The binder, a nanobody, covers a mostly helical surface of a putative pterin-4-alpha-carbinolamine dehydratase from Chloroflexota, where exposed aliphatic side chains lie among glutamates, lysines and small polar residues. All structures and binding effects described here come from computation rather than experiment.

Target sequence: MTSSLSNMKCSACRRDSPHVSESEIADMKPSIPDWNLIDESSVPKLDKEFKFKDFETALIFTNAIGSLAEEQGHHPKITTEWGKVSVCWWTHKIRNLHKNDFIMAAKTDVLYTKLENS

Starting nanobody: EVQLVESGGGLVQAGGSLRLSCAASGSTGISLAMRWYRQAPGKQRELVASINIIGITKYVDSVKGRFTISRDNAENTLYLQMNSLKPEDTAVYYCWDLRIDDNLDEYWGQGTQVTVSS

Numbering is sequential along each chain, not by an antibody scheme. Initially, the binder's CDR2 meets target E56, L59, I60 and N63, CDR1 meets S67 and L115, and CDR3 meets L111, K114 and S118. Throughout, substituted positions belong to the binder and the residues they contact belong to the target.

The first variant changes I to M at position 53 and I to F at position 54, in CDR2. Both isoleucines lie against N63, with I53 also meeting I60 and I54 meeting L59. Predicted affinity increases greatly, and both substitutions are carried forward. F54 spans L59, I60 and N63, while M53 keeps N63. The pose shifts, bringing binder L32, L98 and I100 against target I60, S118 and A64, respectively. A broad nonpolar ring plausibly suits this aliphatic patch, though neither substitution is tested alone.

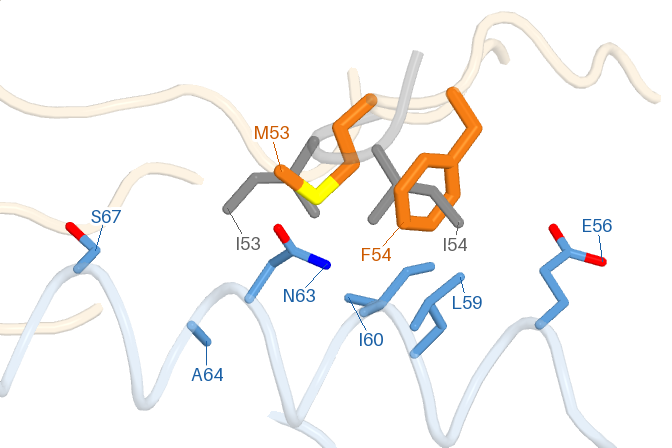
Binder M53 and F54 (new side chains orange, old gray) replace isoleucines near target L59, I60 and N63 (blue). Only one of the repeated predictions is pictured each time, with dashes for its possible hydrogen bonds; some don't hold up in repeat predictions, and the text doesn't count them.

In CDR3, D to A at position 102 is paired with L to P at position 104. D102 contacts E71, while L104 rests on L111, K114 and L115 and makes a backbone hydrogen bond to K114. Predicted affinity decreases sharply, and no reliable pose emerges. Proline restricts the backbone and lacks an amide hydrogen, so it may disrupt this anchor.

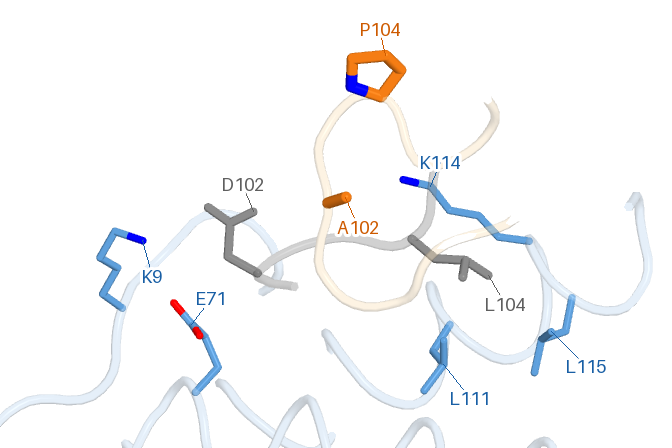
Substituted A102 and P104, overlaid on the earlier pose, near target E71, L111 and K114.

The next variant alters CDR1, with L to K at position 32 and R to L at position 35. L32 sits against I60 and A64, and R35 grazes S118. A large decrease in predicted affinity follows, with the binder's placement uncertain. A charge beside nonpolar residues may be costly, as may losing the arginine.

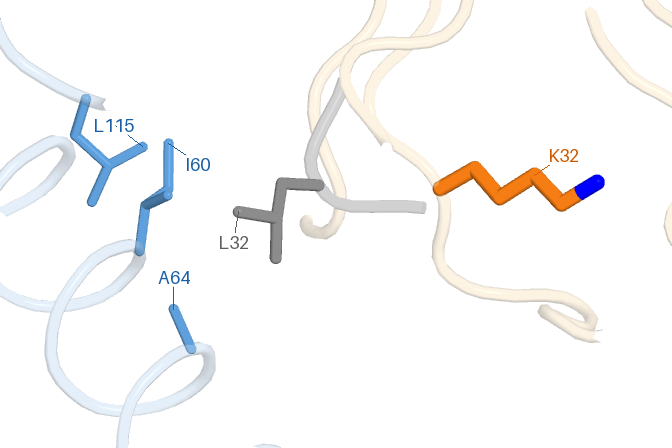
K32 replacing leucine, overlaid on the earlier pose, near target I60 and A64.

Three conservative substitutions come together: K to R at position 58, I to V at position 100 and L to V at position 104. K58 forms a salt bridge with E56 near the like-charged K53, I100 contacts A64 and L111, and L104 covers L111, K114 and L115. Predicted affinity is essentially unchanged, and the best design so far stays. R58 keeps the bridge, V100 meets A64, S67 and L68, and V104 meets V110, L111 and K114. Binder D105 gains a salt bridge to K114, while L98 loses S118. The exchanges appear to balance.

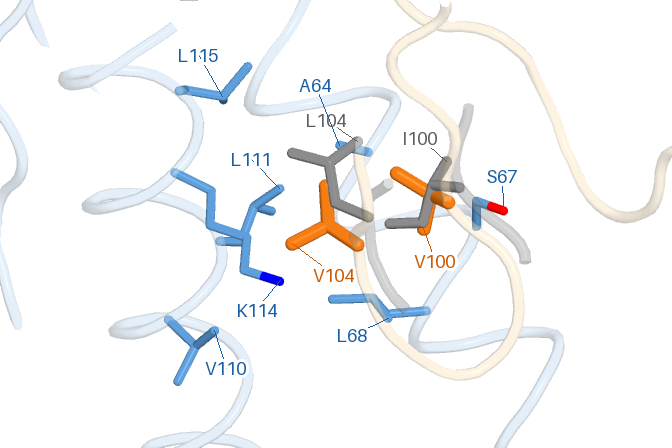
Substituted V100 and V104 near target A64, L68, V110 and K114.

F to W at position 54 accompanies D to R at position 101. F54 covers L59, I60 and N63, whereas D101 only brushes S67 and E71. Predicted affinity decreases markedly. W54 loses N63, neighbouring binder I56 loses E56, and R101 merely skims E71. The larger ring may fit poorly, and the arginine finds no compensating salt bridge.

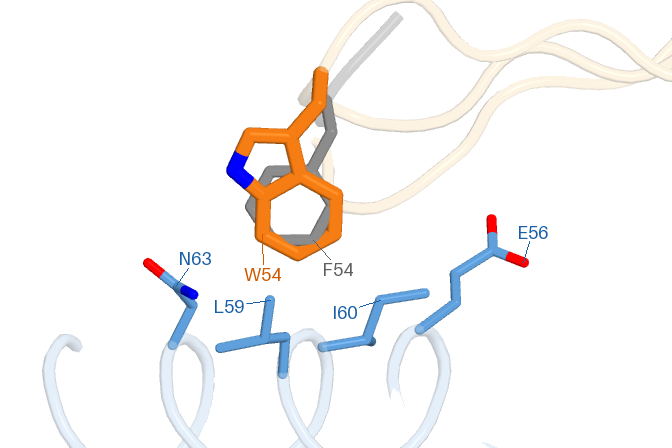
W54 replacing phenylalanine near target L59, I60 and N63.

Another variant combines L to P at position 32, L to V at position 98 and I to D at position 100. L32 contacts I60 and A64, L98 contacts S118, and I100 contacts A64 and L111. Predicted affinity decreases steeply, and the binder cannot be placed reliably. A carboxylate on a nonpolar patch and a proline in CDR1 are both plausible causes.

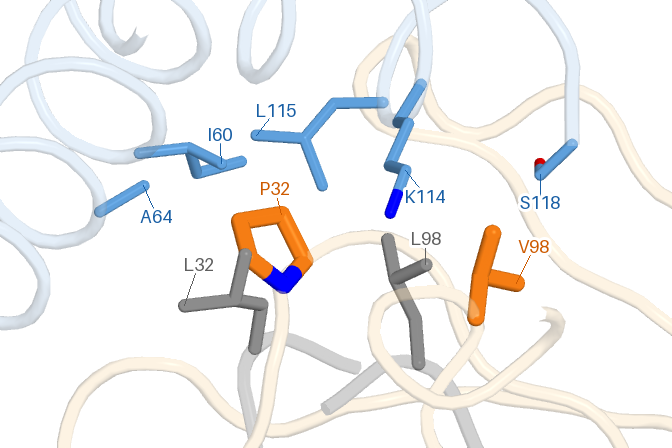
P32 and V98 replacing leucines near target I60, A64 and S118.

In CDR2, F to H at position 54 joins K to R at position 58, altering the ring over L59, I60 and N63 and the salt bridge to E56. The result is a large decrease in predicted affinity, without a dependable pose. Since R58 appeared in a neutral variant, the smaller, more polar histidine is the likelier cause.

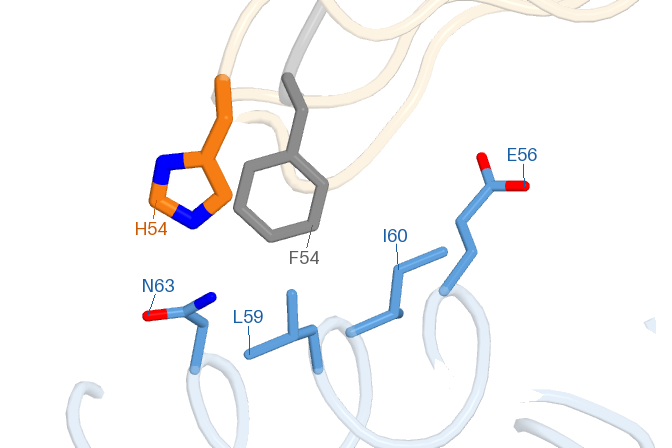
H54 replacing phenylalanine near target L59, I60 and N63.

L to V at position 32 and R to W at position 35 replace the leucine against I60 and A64 and the arginine bordering S118. Predicted affinity decreases strongly, and the pose is unresolved. Valine may lack the necessary reach, or tryptophan may crowd its surroundings.

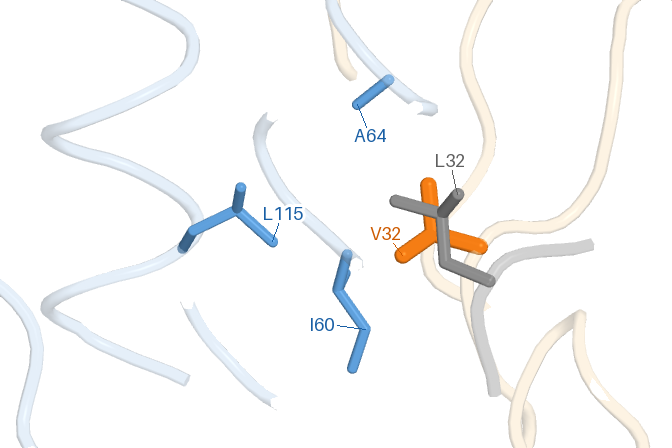
V32 replacing leucine near target I60, A64 and L115.

The following variant makes R to I at position 35, K to P at position 58 and I to V at position 100. R35 lightly touches S118, K58 pairs with E56, and I100 lies on A64 and L111. Predicted affinity decreases greatly, leaving no trustworthy pose. V100 was tolerated earlier, so suspicion falls on losing R35 or on the proline, which cannot form the salt bridge and may distort its strand.

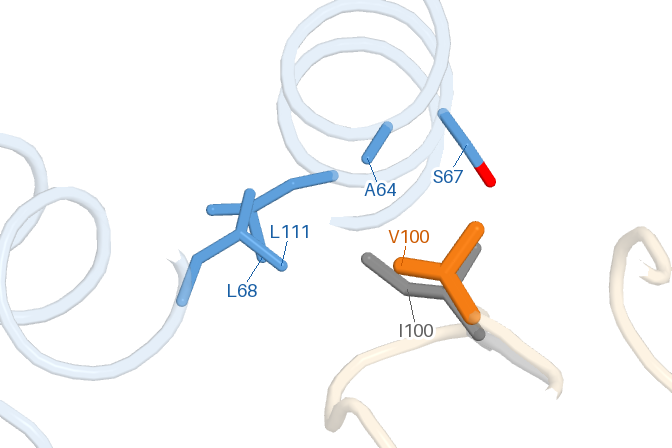
V100 replacing isoleucine, overlaid on the earlier pose, near target A64, L68 and L111.

F to L at position 54, D to F at position 101 and L to I at position 104 are tried together. F54 spans L59, I60 and N63, D101 grazes S67 and E71, and L104 meets L111, K114 and L115. There is a large decrease in predicted affinity. L54 misses N63, F101 finds no steady partner, and I104 loses L115 and the backbone hydrogen bond. Thinner packing in both loops may be responsible.

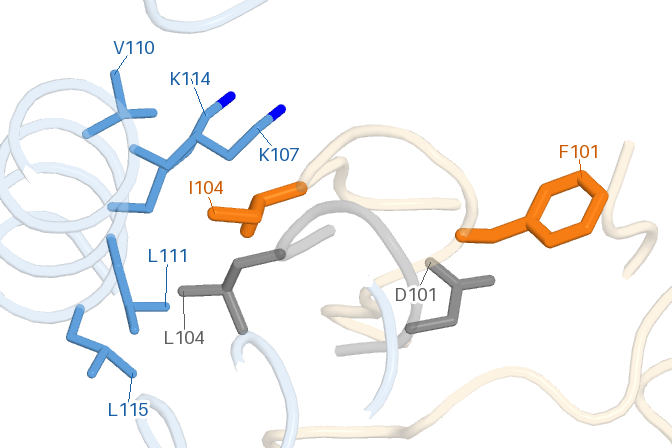
Substituted F101 and I104 with target K107, L111, K114 and L115.

Next come N to Y at position 52, L to T at position 98 and I to F at position 100. N52 hydrogen-bonds to E56 and contacts I60, L98 meets S118, and I100 meets A64 and L111. Predicted affinity decreases sharply, and the binding geometry is uncertain. The two rings may be too bulky, and the asparagine's hydrogen bond is probably forfeited.

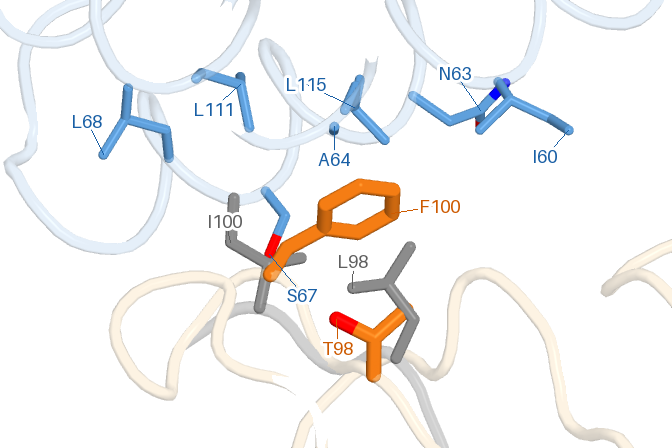
Substituted T98 and F100, overlaid on the earlier pose, near target A64, L111 and L115.

An all-aliphatic set comprises I to V at position 30, A to I at position 33 and L to V at position 104. I30 brushes S67, A33 has no steady contact, and L104 covers L111, K114 and L115. Predicted affinity increases, making this the best design so far. V30 still brushes S67, I33 just reaches I60 and L115, and V104 trades L115 for V110. Binder L98 moves onto L115, M53 gains I60, and R35 hydrogen-bonds to the S118 backbone. Because V104 also appeared in the neutral variant, added bulk at position 33 may contribute, but it is not isolated.

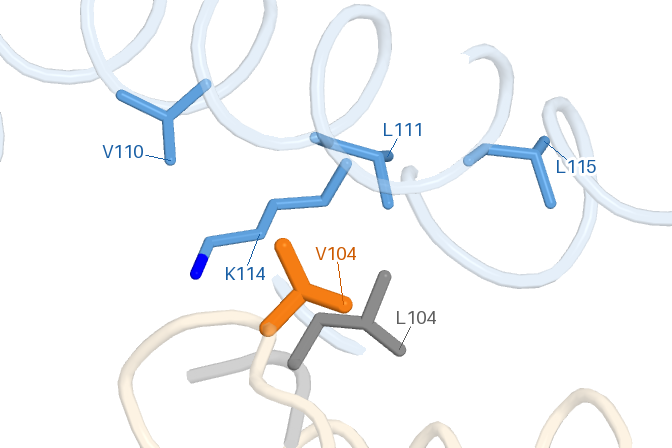
V104 replacing leucine near target V110, L111, K114 and L115.

On that background, CDR3 receives I to V at position 100, D to G at position 101 and D to F at position 102. I100 now contacts A64 and L68, and both aspartates lie near E71. An increase in predicted affinity results, and all three substitutions are kept. V100 holds the same partners, G101 skims L68 and E71, and F102 lies against N7, K9 and Q72. Relief of charge repulsion and new aromatic packing could both contribute.

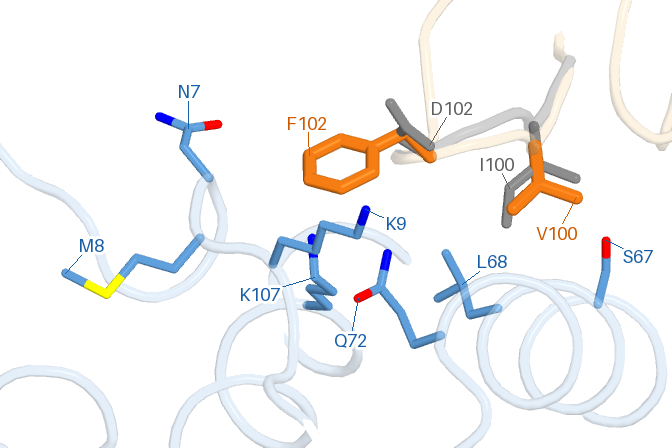
Substituted V100 and F102 near target N7, K9, L68 and Q72.

M to L at position 53, L to F at position 98 and G to R at position 101 follow. M53 contacts I60 and N63, L98 contacts L115, and G101 grazes L68 and E71. Against the best design so far, predicted affinity decreases greatly. These contacts persist and F98 adds K114, although binder F102 loses Q72. The contacts do little to explain so large a loss.

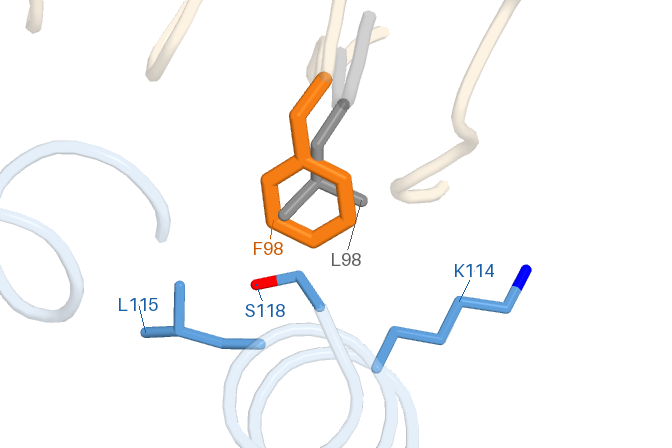
F98 replacing leucine near target K114, L115 and S118.

Another CDR3 variant has V to L at position 100, F to Q at position 102 and N to W at position 103. V100 meets A64 and L68, F102 meets N7, K9 and Q72, and N103 hydrogen-bonds to N7 and K107. Predicted affinity decreases steeply. L100 adds S67, but Q102 contacts only E71, and W103 merely brushes N7 and K9. Losing both the ring's packing and the hydrogen bonds probably loosens this edge.

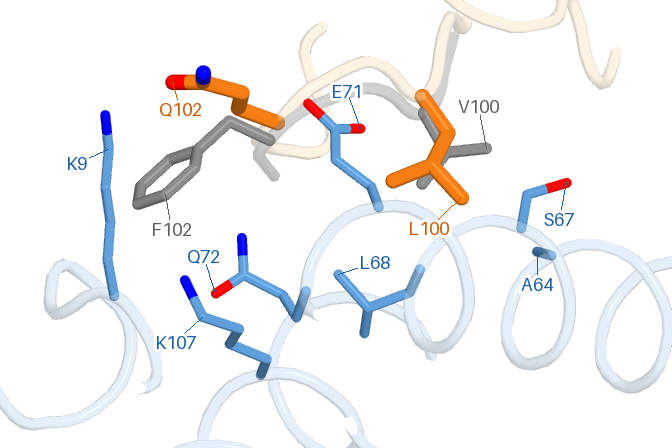
Substituted L100 and Q102 near target A64, L68, E71 and Q72.

L to K at position 32 is now combined with L to I at position 98 and V to T at position 100. L32 touches A64, L98 touches L115, and V100 touches A64 and L68. Predicted affinity shows a large decrease. K32 adds a hydrogen bond to S67 and I98 adds K114, but T100 loses L68 and binder V104 loses V110. Polar groups around target A64 may cost more to desolvate than the new bond repays.

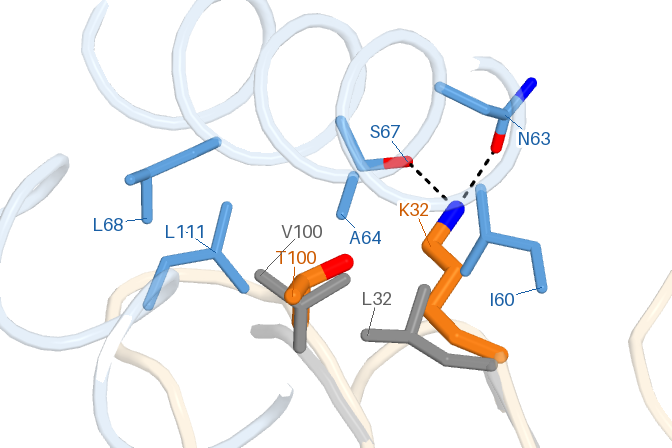
Substituted K32 and T100 near target A64, S67 and L68.

F to Y at position 54, I to M at position 56 and F to Y at position 102 alter both aromatic sites. F54 covers L59, I60 and N63, I56 contacts E56, and F102 covers N7, K9 and Q72. Predicted affinity decreases strongly. Yet Y54 hydrogen-bonds to N63 and the L59 backbone, M56 keeps E56, and Y102 trades N7 for E71 while gaining backbone hydrogen bonds with Q72 and K107. The contacts give no clear explanation, though burying hydroxyls may carry a penalty.

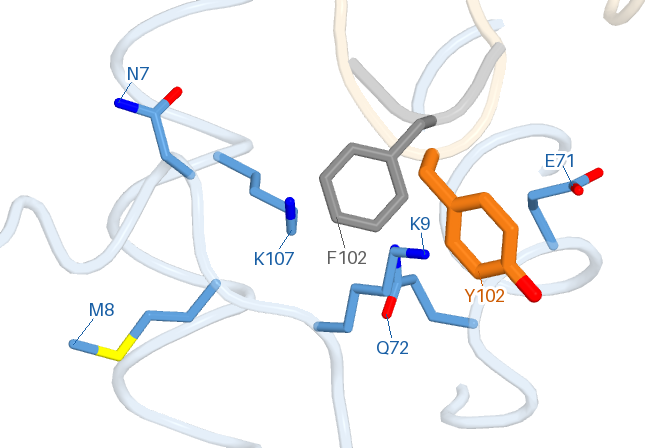
Y102 replacing phenylalanine near target K9, E71, Q72 and K107.

L to I at position 32 and V to G at position 104 replace the leucine on A64 and the valine on V110, L111 and K114. Predicted affinity decreases markedly. I32 keeps A64 and adds I60, but G104 hardly reaches its partners, and binder N103 loses its bond to K107. Glycine probably leaves a gap and makes the loop more flexible.

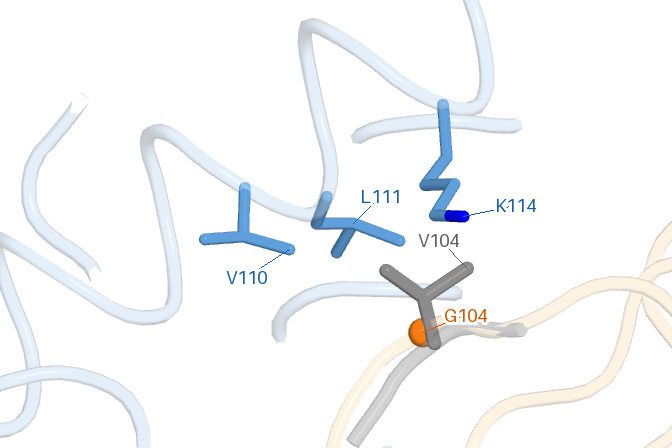
G104 replacing valine near target V110, L111 and K114.

The best design overall carries V30, I33, M53, F54, V100, G101, F102 and V104. Its interface is confidently modelled, and its predicted affinity is far above that of the start.

Final nanobody: EVQLVESGGGLVQAGGSLRLSCAASGSTGVSLIMRWYRQAPGKQRELVASINMFGITKYVDSVKGRFTISRDNAENTLYLQMNSLKPEDTAVYYCWDLRVGFNVDEYWGQGTQVTVSS

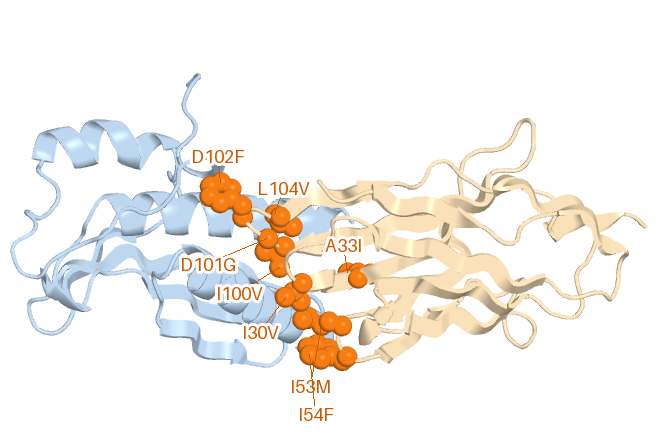
The final complex, with the target pale blue, the binder pale orange and side chains that differ from the start as orange spheres.

The predictions favor nonpolar side chains of closely matched size, although every preference is inferred from combined substitutions. In CDR2, they favor M53 and F54 over target L59, I60 and N63. Aliphatic L32 and V100 suit target A64, with the valine also reaching L68, while L98 and V104 cover the target helix from V110 to L115. Near target E71, they favor G101 and F102 over aspartates, with the ring extending to N7, K9 and Q72.

The favored design also keeps its polar links: binder N52 and K58 to target E56, R35 to S118, N103 to N7 and K107, and D105 to K114. The predictions argue against replacing R35, against W, H, L or Y at position 54, against polar or charged residues at 32 and 100, against proline at 32, 58 or 104, and against glycine at 104. Extra hydrogen bonds alone are no assurance of higher predicted affinity on this surface.